Side-chain and backbone recognition in a minibinder for FabZ

The target was 3-hydroxyacyl-[acyl-carrier-protein] dehydratase FabZ from Burkholderiales.

Target sequence: MNEPAVHLTRRVAHDHPAFAGHFPGQPLWPGVLLLAEVMEALQAAPALAARLGERPTLAQAKFLAPVGPGDTLVVLLYDEPRGLRFELRRGEVLAASGLLLPEAAA

Starting binder sequence: MVNPQEIMRIMEQLVPELDELAPLSGYEESIEEKDGKPVIRLELIAENPSEEMNELREEVAERMQEILEEMRQ

Here is the predicted structure of the unmutated complex.
Amino acid sequence: MNEPAVHLTRRVAHDHPAFAGHFPGQPLWPGVLLLAEVMEALQAAPALAARLGERPTLAQAKFLAPVGPGDTLVVLLYDEPRGLRFELRRGEVLAASGLLLPEAAA
Amino acid sequence: MVNPQEIMRIMEQLVPELDELAPLSGYEESIEEKDGKPVIRLELIAENPSEEMNELREEVAERMQEILEEMRQ
């Protein structure tokens, strides 16, 4: 019943610019990359993207566990009445989750 | 209202500070509205964060808010 509208698997690149200089010795995938992955994954669901608009609102984002180079990241987007709920997982570990709302949700 | 692009730009400026928080305690970022203006909130997920962790959280949250306001001038 709780089926995602998007289910993508992405490999975290070893040479991603976000790791350079920011994560010497213990590279972590910064939250900015996790949000960027959500926005890219939204392209796989054009109807959901259209409902959110070009400038959706980030209502909340939780960053719960580190992600490093070479990890496999699963991106899940759920189409819900309020907007888009997203989850990013590394295996069974929830690394991030959050909620995007449509722009003019007044 | 703060879109993901604005948040990503803010976080990019504070990566070392956010990296210090993430391995020690997860954190939650949320957007509230106060007097018609968006306010960035940062919460630690640990039950009993140290005083040092709370000081870092407050510093990061304040810097995030400053950057947001500069971006919108």
């Amino acid at each position: 019943m709780n089926e995602p509208a998007v289910h993508l698997t992405r490999r975290v690149a070893h040479d991603h610019p976000a790791f350079a200089g920011h994560f010497p010795g213990q590279p972590l995938w910064p939250g900015v990359l996790l949000l960027a992955e959500v926005m890219e994954a939204l392209q796989a669901a054009p109807a959901l993207a259209a409902r959110l608009g070009e400038r959706p609102t980030l209502a909340q984002a939780k960053f719960l566990a580190p992600v490093g180079p070479g990890d496999t990241l699963v991106v899940l987007l759920y189409d819900e009445p309020r907007g888009l709920r997203f989850e990013l997982r590394r295996g069974e570990v929830l690394a991030a989750s959050g909620l995007l709302l449509p722009e003019a949700a007044a | 209202m703060v879109n993901p692009q604005e948040i990503m730009r803010i976080m990019e400026q504070l990566v070392p500070e956010l990296d210090e928080l993430a391995p020690l305690s997860g954190y939650e970022e949320s957007i509230e509205e106060k007097d018609g203006k968006p306010v960035i909130r940062l919460e630690l997920i640990a039950e009993n964060p140290s005083e040092e962790m709370n000081e870092l959280r407050e510093e990061v949250a304040e810097r995030m808010q400053e950057i947001l306001e500069e971006m919108r001038q």

All structures and outcomes described here were computed, and none was measured.

The first trial applied V15I+E28D+S30T to the starting design, and predicted affinity fell. Val15, in the binder's first helix, had rested against target His22. In the binder's first strand, Glu28 had hydrogen-bonded to target Gln60 and leaned on Lys62, while binder Ser30 also met that glutamine. Each edit was conservative, yet the variant could not be placed reliably on the target, and no single edit could be blamed. The starting sequence remained the working design.

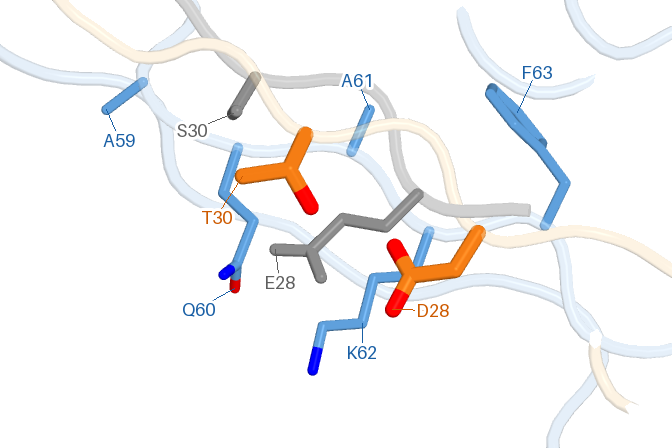
E28D and S30T beside target Gln60 and Lys62, with old side chains in gray, new ones in orange and target residues in blue. In every panel, a dashed line is a polar contact in that particular model; the description keeps to bonds found in a majority of the models.

The second trial, M1T+M11T+V15L, was predicted to be deleterious. Binder Met1 had touched target Thr57, while the helical Met11 had lain against target Gly31 and Phe63, and binder Val15 against His22. No dependable binding mode emerged. Threonine is shorter and more polar than methionine and may have served position 11 poorly, although the combination left that untested.

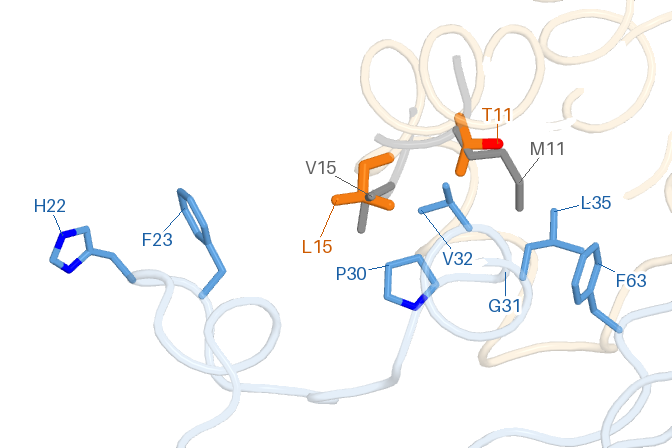
M11T and V15L with target His22, Gly31 and Phe63.

In the third trial, D19V was predicted to diminish binding. Asp19 of the binder helix had contacted target Leu28. Valine might seem a natural partner for leucine, but the modelled complex became uncertain. Its branching close to the backbone, which helices accommodate poorly, was one possible cause.

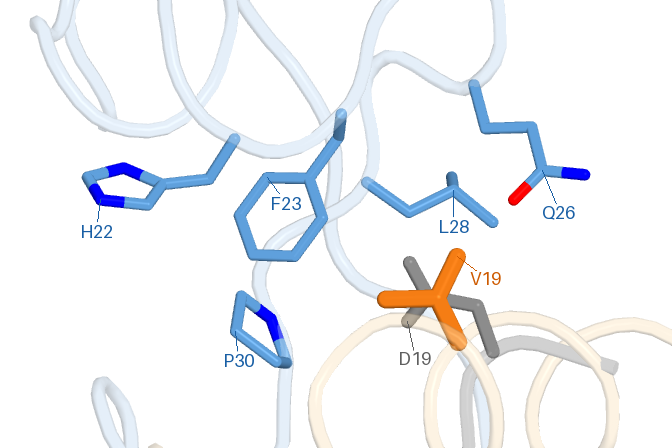
D19V near target Phe23 and Leu28.

The fourth trial, I31G, had a negative predicted effect. Ile31 in the binder strand had shared a backbone hydrogen bond with target Ala59, whereas the variant had no well-defined position on the target. Glycine can form the same bond, but its flexibility probably made the extended strand harder to maintain.

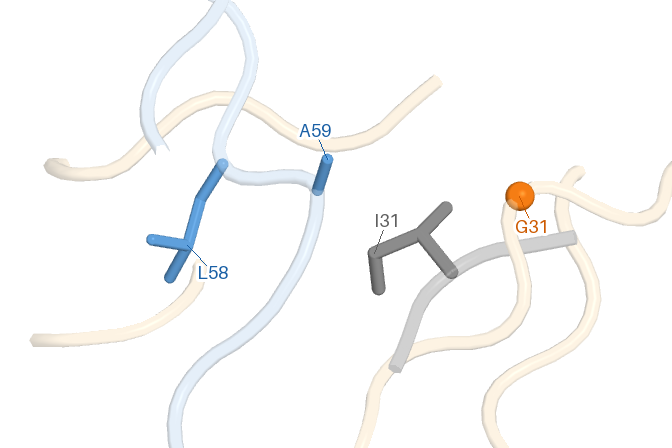
I31G beside target Leu58 and Ala59.

With D19E, the fifth trial, predicted affinity dropped. The edit preserved the negative charge next to target Leu28 and added one methylene group, yet no trustworthy complex resulted. Glutamate suits helices, so helix preference could not explain both losses at this position. A requirement for aspartate's particular combination of size and polarity fitted them better.

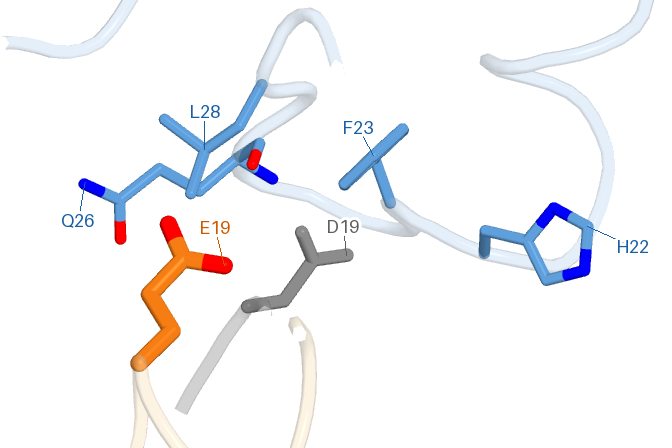
D19E, overlaid on the working design's pose, near target Phe23 and Leu28.

The sixth trial, E28M, was predicted to be neutral. Methionine on the binder strand gave up the hydrogen bond to target Gln60 but still lay against Lys62, and binder Met11 gained a contact with target Val32. This suggested that the glutamate's charge and hydrogen bond were dispensable, or that the added packing offset their loss. The edit was not retained.

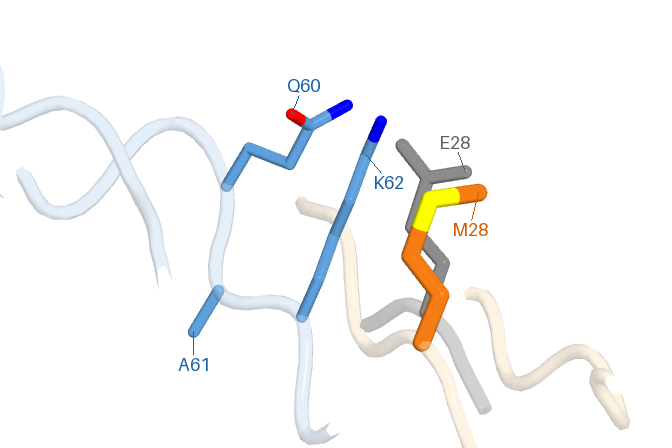
E28M with target Gln60, Ala61 and Lys62.

E12I, the seventh trial, was predicted to be deleterious. Glu12 of the binder helix had rested on target Val32, and isoleucine offered that residue a more hydrophobic neighbor. The variant's placement was too uncertain to read, however, and the contacts did not explain the loss.

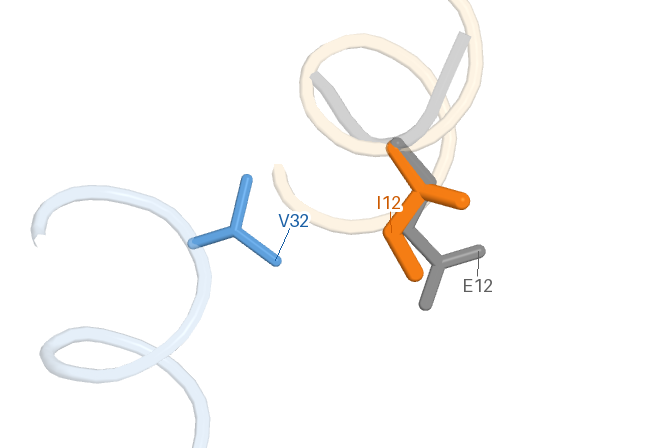
E12I next to target Val32.

The eighth trial introduced M11F, and the predicted effect was negative. Binder Met11 had reached from the helix to target Gly31 and Phe63. No reliable arrangement was found with phenylalanine. A flexible, unbranched chain can bend into a space that excludes a rigid ring, so shape may have mattered as much as hydrophobicity.

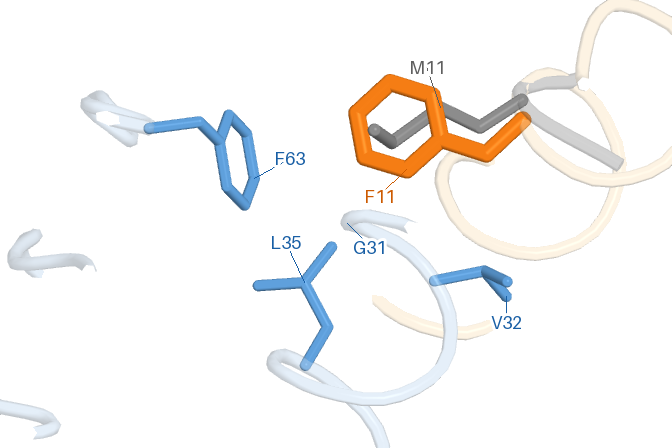
M11F, superimposed on the working design's pose, among target Gly31, Val32, Leu35 and Phe63.

In the ninth trial, M8F lowered predicted affinity. Met8, a turn earlier in the binder helix, had nestled against the helical target residues Val32, Leu35 and Ala36. The variant lacked a convincing docked structure. As at position 11, the nonpolar surface seemed to accept pliable methionine more readily than a broad aromatic group.

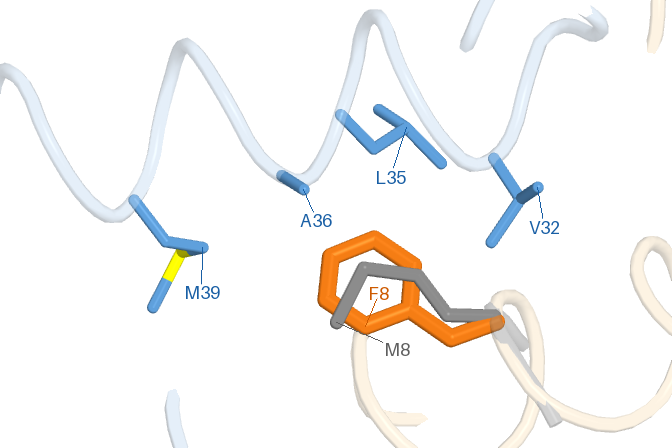
M8F facing target Val32, Leu35, Ala36 and Met39.

The tenth trial, P4I, was predicted to boost binding greatly. Pro4, at the start of the binder helix, had contacted target Met39, Pro56 and Leu100. Isoleucine kept these partners, reached target Leu35 and formed a backbone hydrogen bond with Pro56. Proline has no amide hydrogen to donate, so the gain plausibly came from freeing a backbone donor while filling a hydrophobic site more fully.

Nearby, binder Gln5 now hydrogen-bonded to the backbone of target Glu54 and lay against Arg55. Binder Met11 picked up target Val32, while binder Ile7 lost touch with Leu35. The P4I variant became the working design.

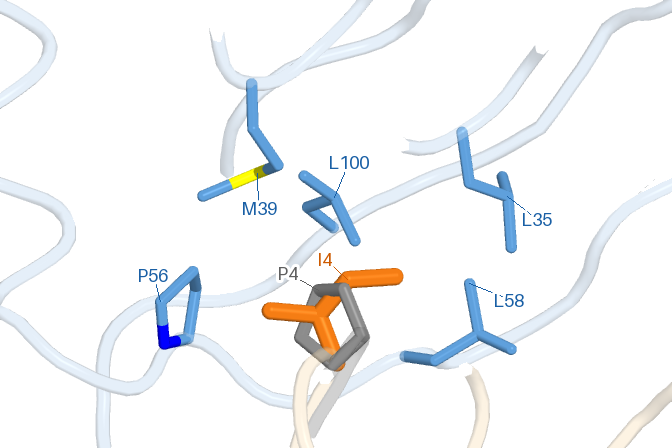
P4I among target Leu35, Met39, Pro56 and Leu100.

A22Q, the eleventh trial, left predicted affinity essentially unchanged. Ala22 in the binder helix had made no persistent contact. The longer glutamine reached target Phe63 and hydrogen-bonded to the backbone of Ala65, while a contact between binder Ile45 and target Lys62 disappeared. The new bond may only have repaid the cost of ordering a polar side chain and stripping away its water. The working design kept alanine.

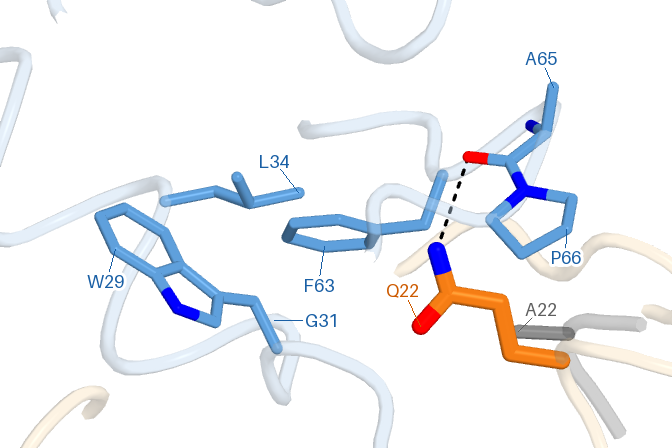
A22Q near target Phe63, Ala65 and Pro66.

The twelfth trial, M1G, was predicted to be beneficial. The binder's terminal methionine had leaned on target Thr57, whereas glycine found no lasting partner. The contacts therefore did not account for the improvement, though they suggested that this terminal packing was unnecessary. M1G joined P4I in the working design.

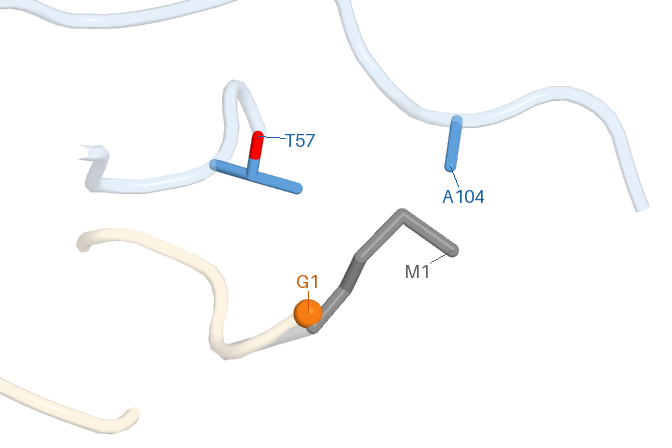
M1G with target Thr57 and Ala104.

The thirteenth trial applied I31G to this working design, and predicted affinity fell steeply. The backbone hydrogen bond from binder position 31 to target Ala59 vanished, as did the contact between binder Ser30 and target Gln60. This end of the strand appeared to loosen, supporting the inference that a strand-favoring side chain helped hold the backbone in place for pairing.

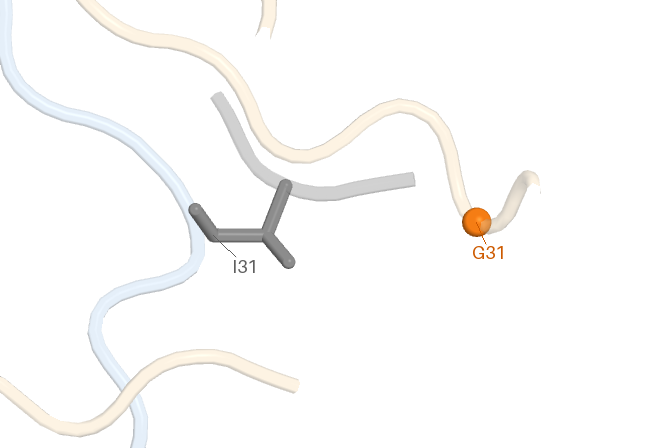
I31G, with the previous binder overlaid on the variant's pose.

In the fourteenth trial, N3E+I4Y+E29S had a strongly negative predicted effect. Asn3, in the binder's opening loop, had touched target Arg55. Binder Ile4 had occupied the site lined by target Leu35, Met39, Pro56 and Leu100, and binder Glu29 had paired through its backbone with target Ala61. The variant gave no credible complex. Tyrosine may have been too bulky for the isoleucine site, but the other edits could also have contributed.

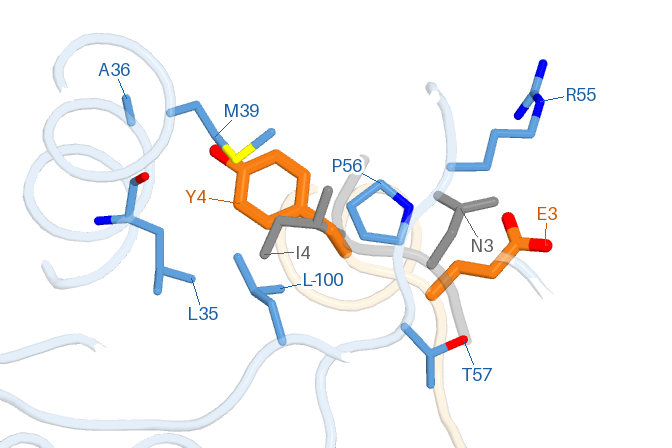
I4Y and N3E with target Met39, Arg55, Pro56 and Leu100.

The fifteenth trial, V2W, was predicted to diminish binding sharply. Position 2 in the binder's opening loop kept its backbone hydrogen bond with target Leu58. Binder Ile4 gained a contact with the same leucine, while binder Ser30 lost target Gln60. The large indole ring may have shifted the binder's seating, although such modest contact changes hardly explained so large a loss.

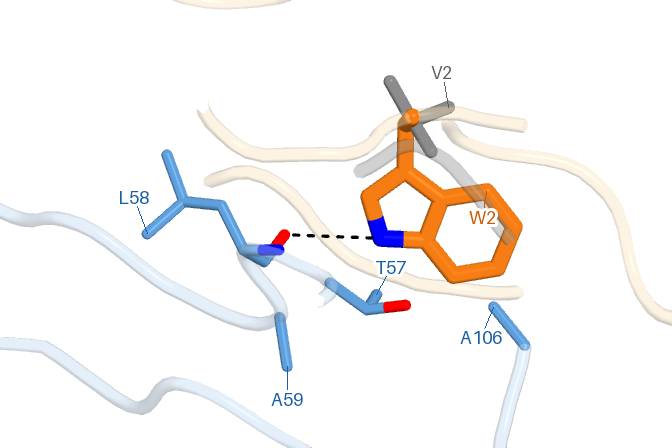
V2W beside target Thr57, Leu58 and Ala59.

With V2S+M8V+P16Y, the sixteenth trial, predicted affinity dropped far below that of the working design. Binder Val2 had paired with the backbone of target Leu58. In the binder helix, Met8 had covered target Val32, Leu35 and Ala36, and Pro16 had only grazed target Phe23. The variant's orientation could not be established. Valine may have been too short to span the methionine's patch, but its effect was not isolated.

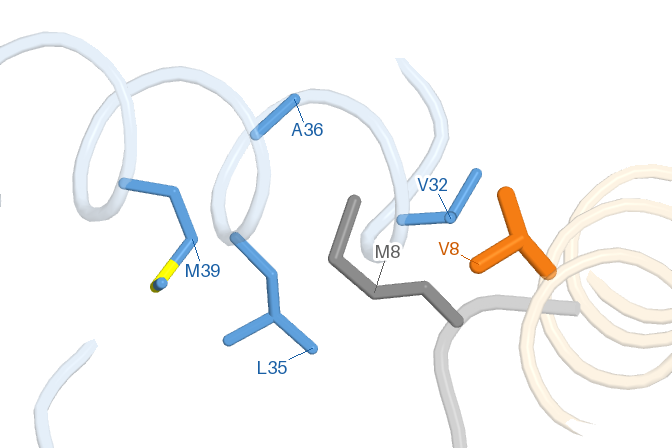
M8V, laid onto the working design's pose, facing target Val32, Leu35 and Ala36.

The seventeenth trial, Y27T+E28R+I45P, was predicted to be highly deleterious. Tyr27 in the binder strand had both packed against target Phe63 and hydrogen-bonded to its backbone. Binder Glu28 had met target Lys62, and Ile45, in a binder loop, had met target Leu64. No dependable model of the complex remained. Removal of the ring, a positive charge beside lysine and a proline-constrained loop were all plausible causes that this trial could not separate.

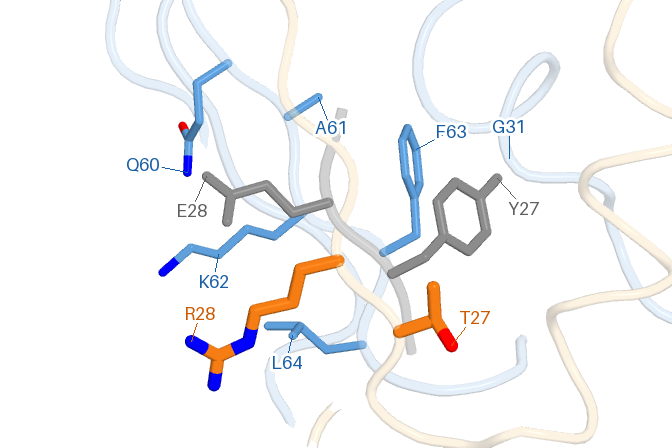
E28R and Y27T, overlaid on the working design's pose, with target Gln60, Lys62 and Phe63.

Y27P, the eighteenth trial, produced a large fall in predicted affinity. Proline removed both the ring that had rested on target Phe63 and the amide hydrogen available for strand pairing, and the binder could no longer be positioned with certainty. Proline also fits poorly within a regular strand, so packing and backbone geometry probably suffered together.

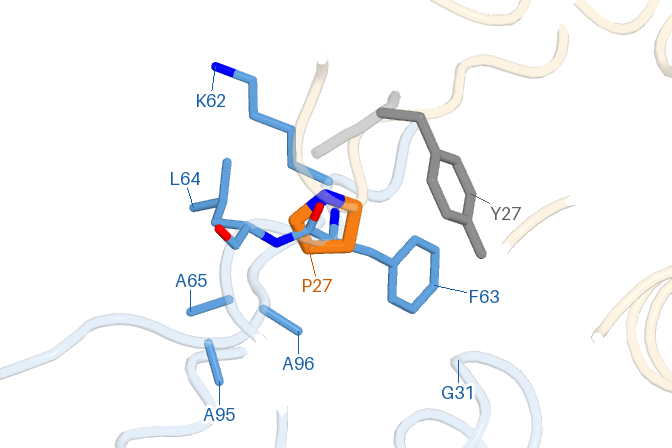
Y27P, superimposed on the working design's pose, near target Lys62, Phe63 and Leu64.

In the nineteenth trial, A22Q+E29I+S30I raised predicted affinity. Binder Gln22 hydrogen-bonded to the backbone of target Ala65, where alanine had lacked a steady partner. Binder Ile29 preserved the backbone bond to target Ala61. Binder Ile30 only brushed target Ala59 and Gln60, whereas serine had packed against Gln60, and binder Ile31 gained a contact with target Leu58.

Isoleucine favors extended conformations, so the two strand edits may have steadied the pairing segment. A22Q alone had been neutral in an earlier working design, which was compatible with this reading but did not establish any edit's share. All three were carried forward.

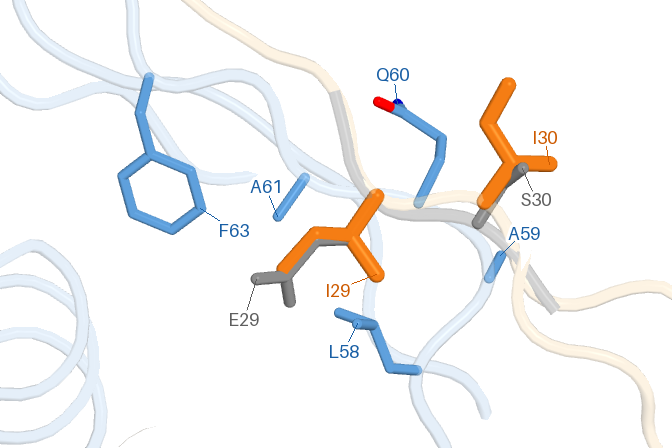
E29I and S30I along target Leu58, Ala59, Gln60 and Ala61.

The best design overall carried M1G+P4I+A22Q+E29I+S30I, and its predicted affinity was far above that of the start.

Final binder sequence: GVNIQEIMRIMEQLVPELDELQPLSGYEIIIEEKDGKPVIRLELIAENPSEEMNELREEVAERMQEILEEMRQ

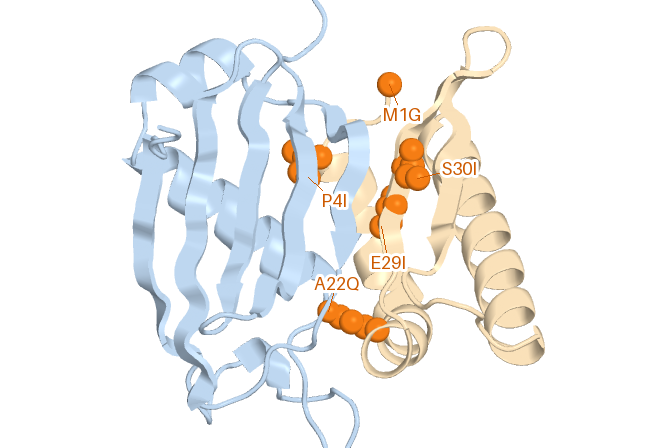
The whole final complex, with the target in pale blue, the binder in pale orange and side chains that differ from the start as orange spheres.

The predictions favored a binder that presented a closely fitted, nonpolar helical face to FabZ. Position 4 did best with isoleucine, which combined an aliphatic side chain against target Met39, Pro56 and Leu100 with a backbone able to bond to Pro56. Binder Ile7 covered target Leu58, and flexible methionines at binder positions 8 and 11 were preferred to phenylalanine against the target helix around Val32 and Leu35. Added hydrophobicity was not a general remedy, since binder Glu12 outperformed isoleucine and Asp19 outperformed valine, as well as the longer glutamate.

The predictions also favored intact backbone pairing, with binder positions 27, 29 and 31 bonded to target Phe63, Ala61 and Ala59, and binder Val2 bonded to target Leu58. Tyrosine at 27 and isoleucines from 29 to 31 suited this arrangement, while the side-chain hydrogen bonds at 22 and 28 seemed to matter little alone, and glycine served better than methionine at position 1. The single edits most strongly disfavored were proline or glycine at the pairing positions 27 and 31, respectively, and bulky tryptophan at position 2.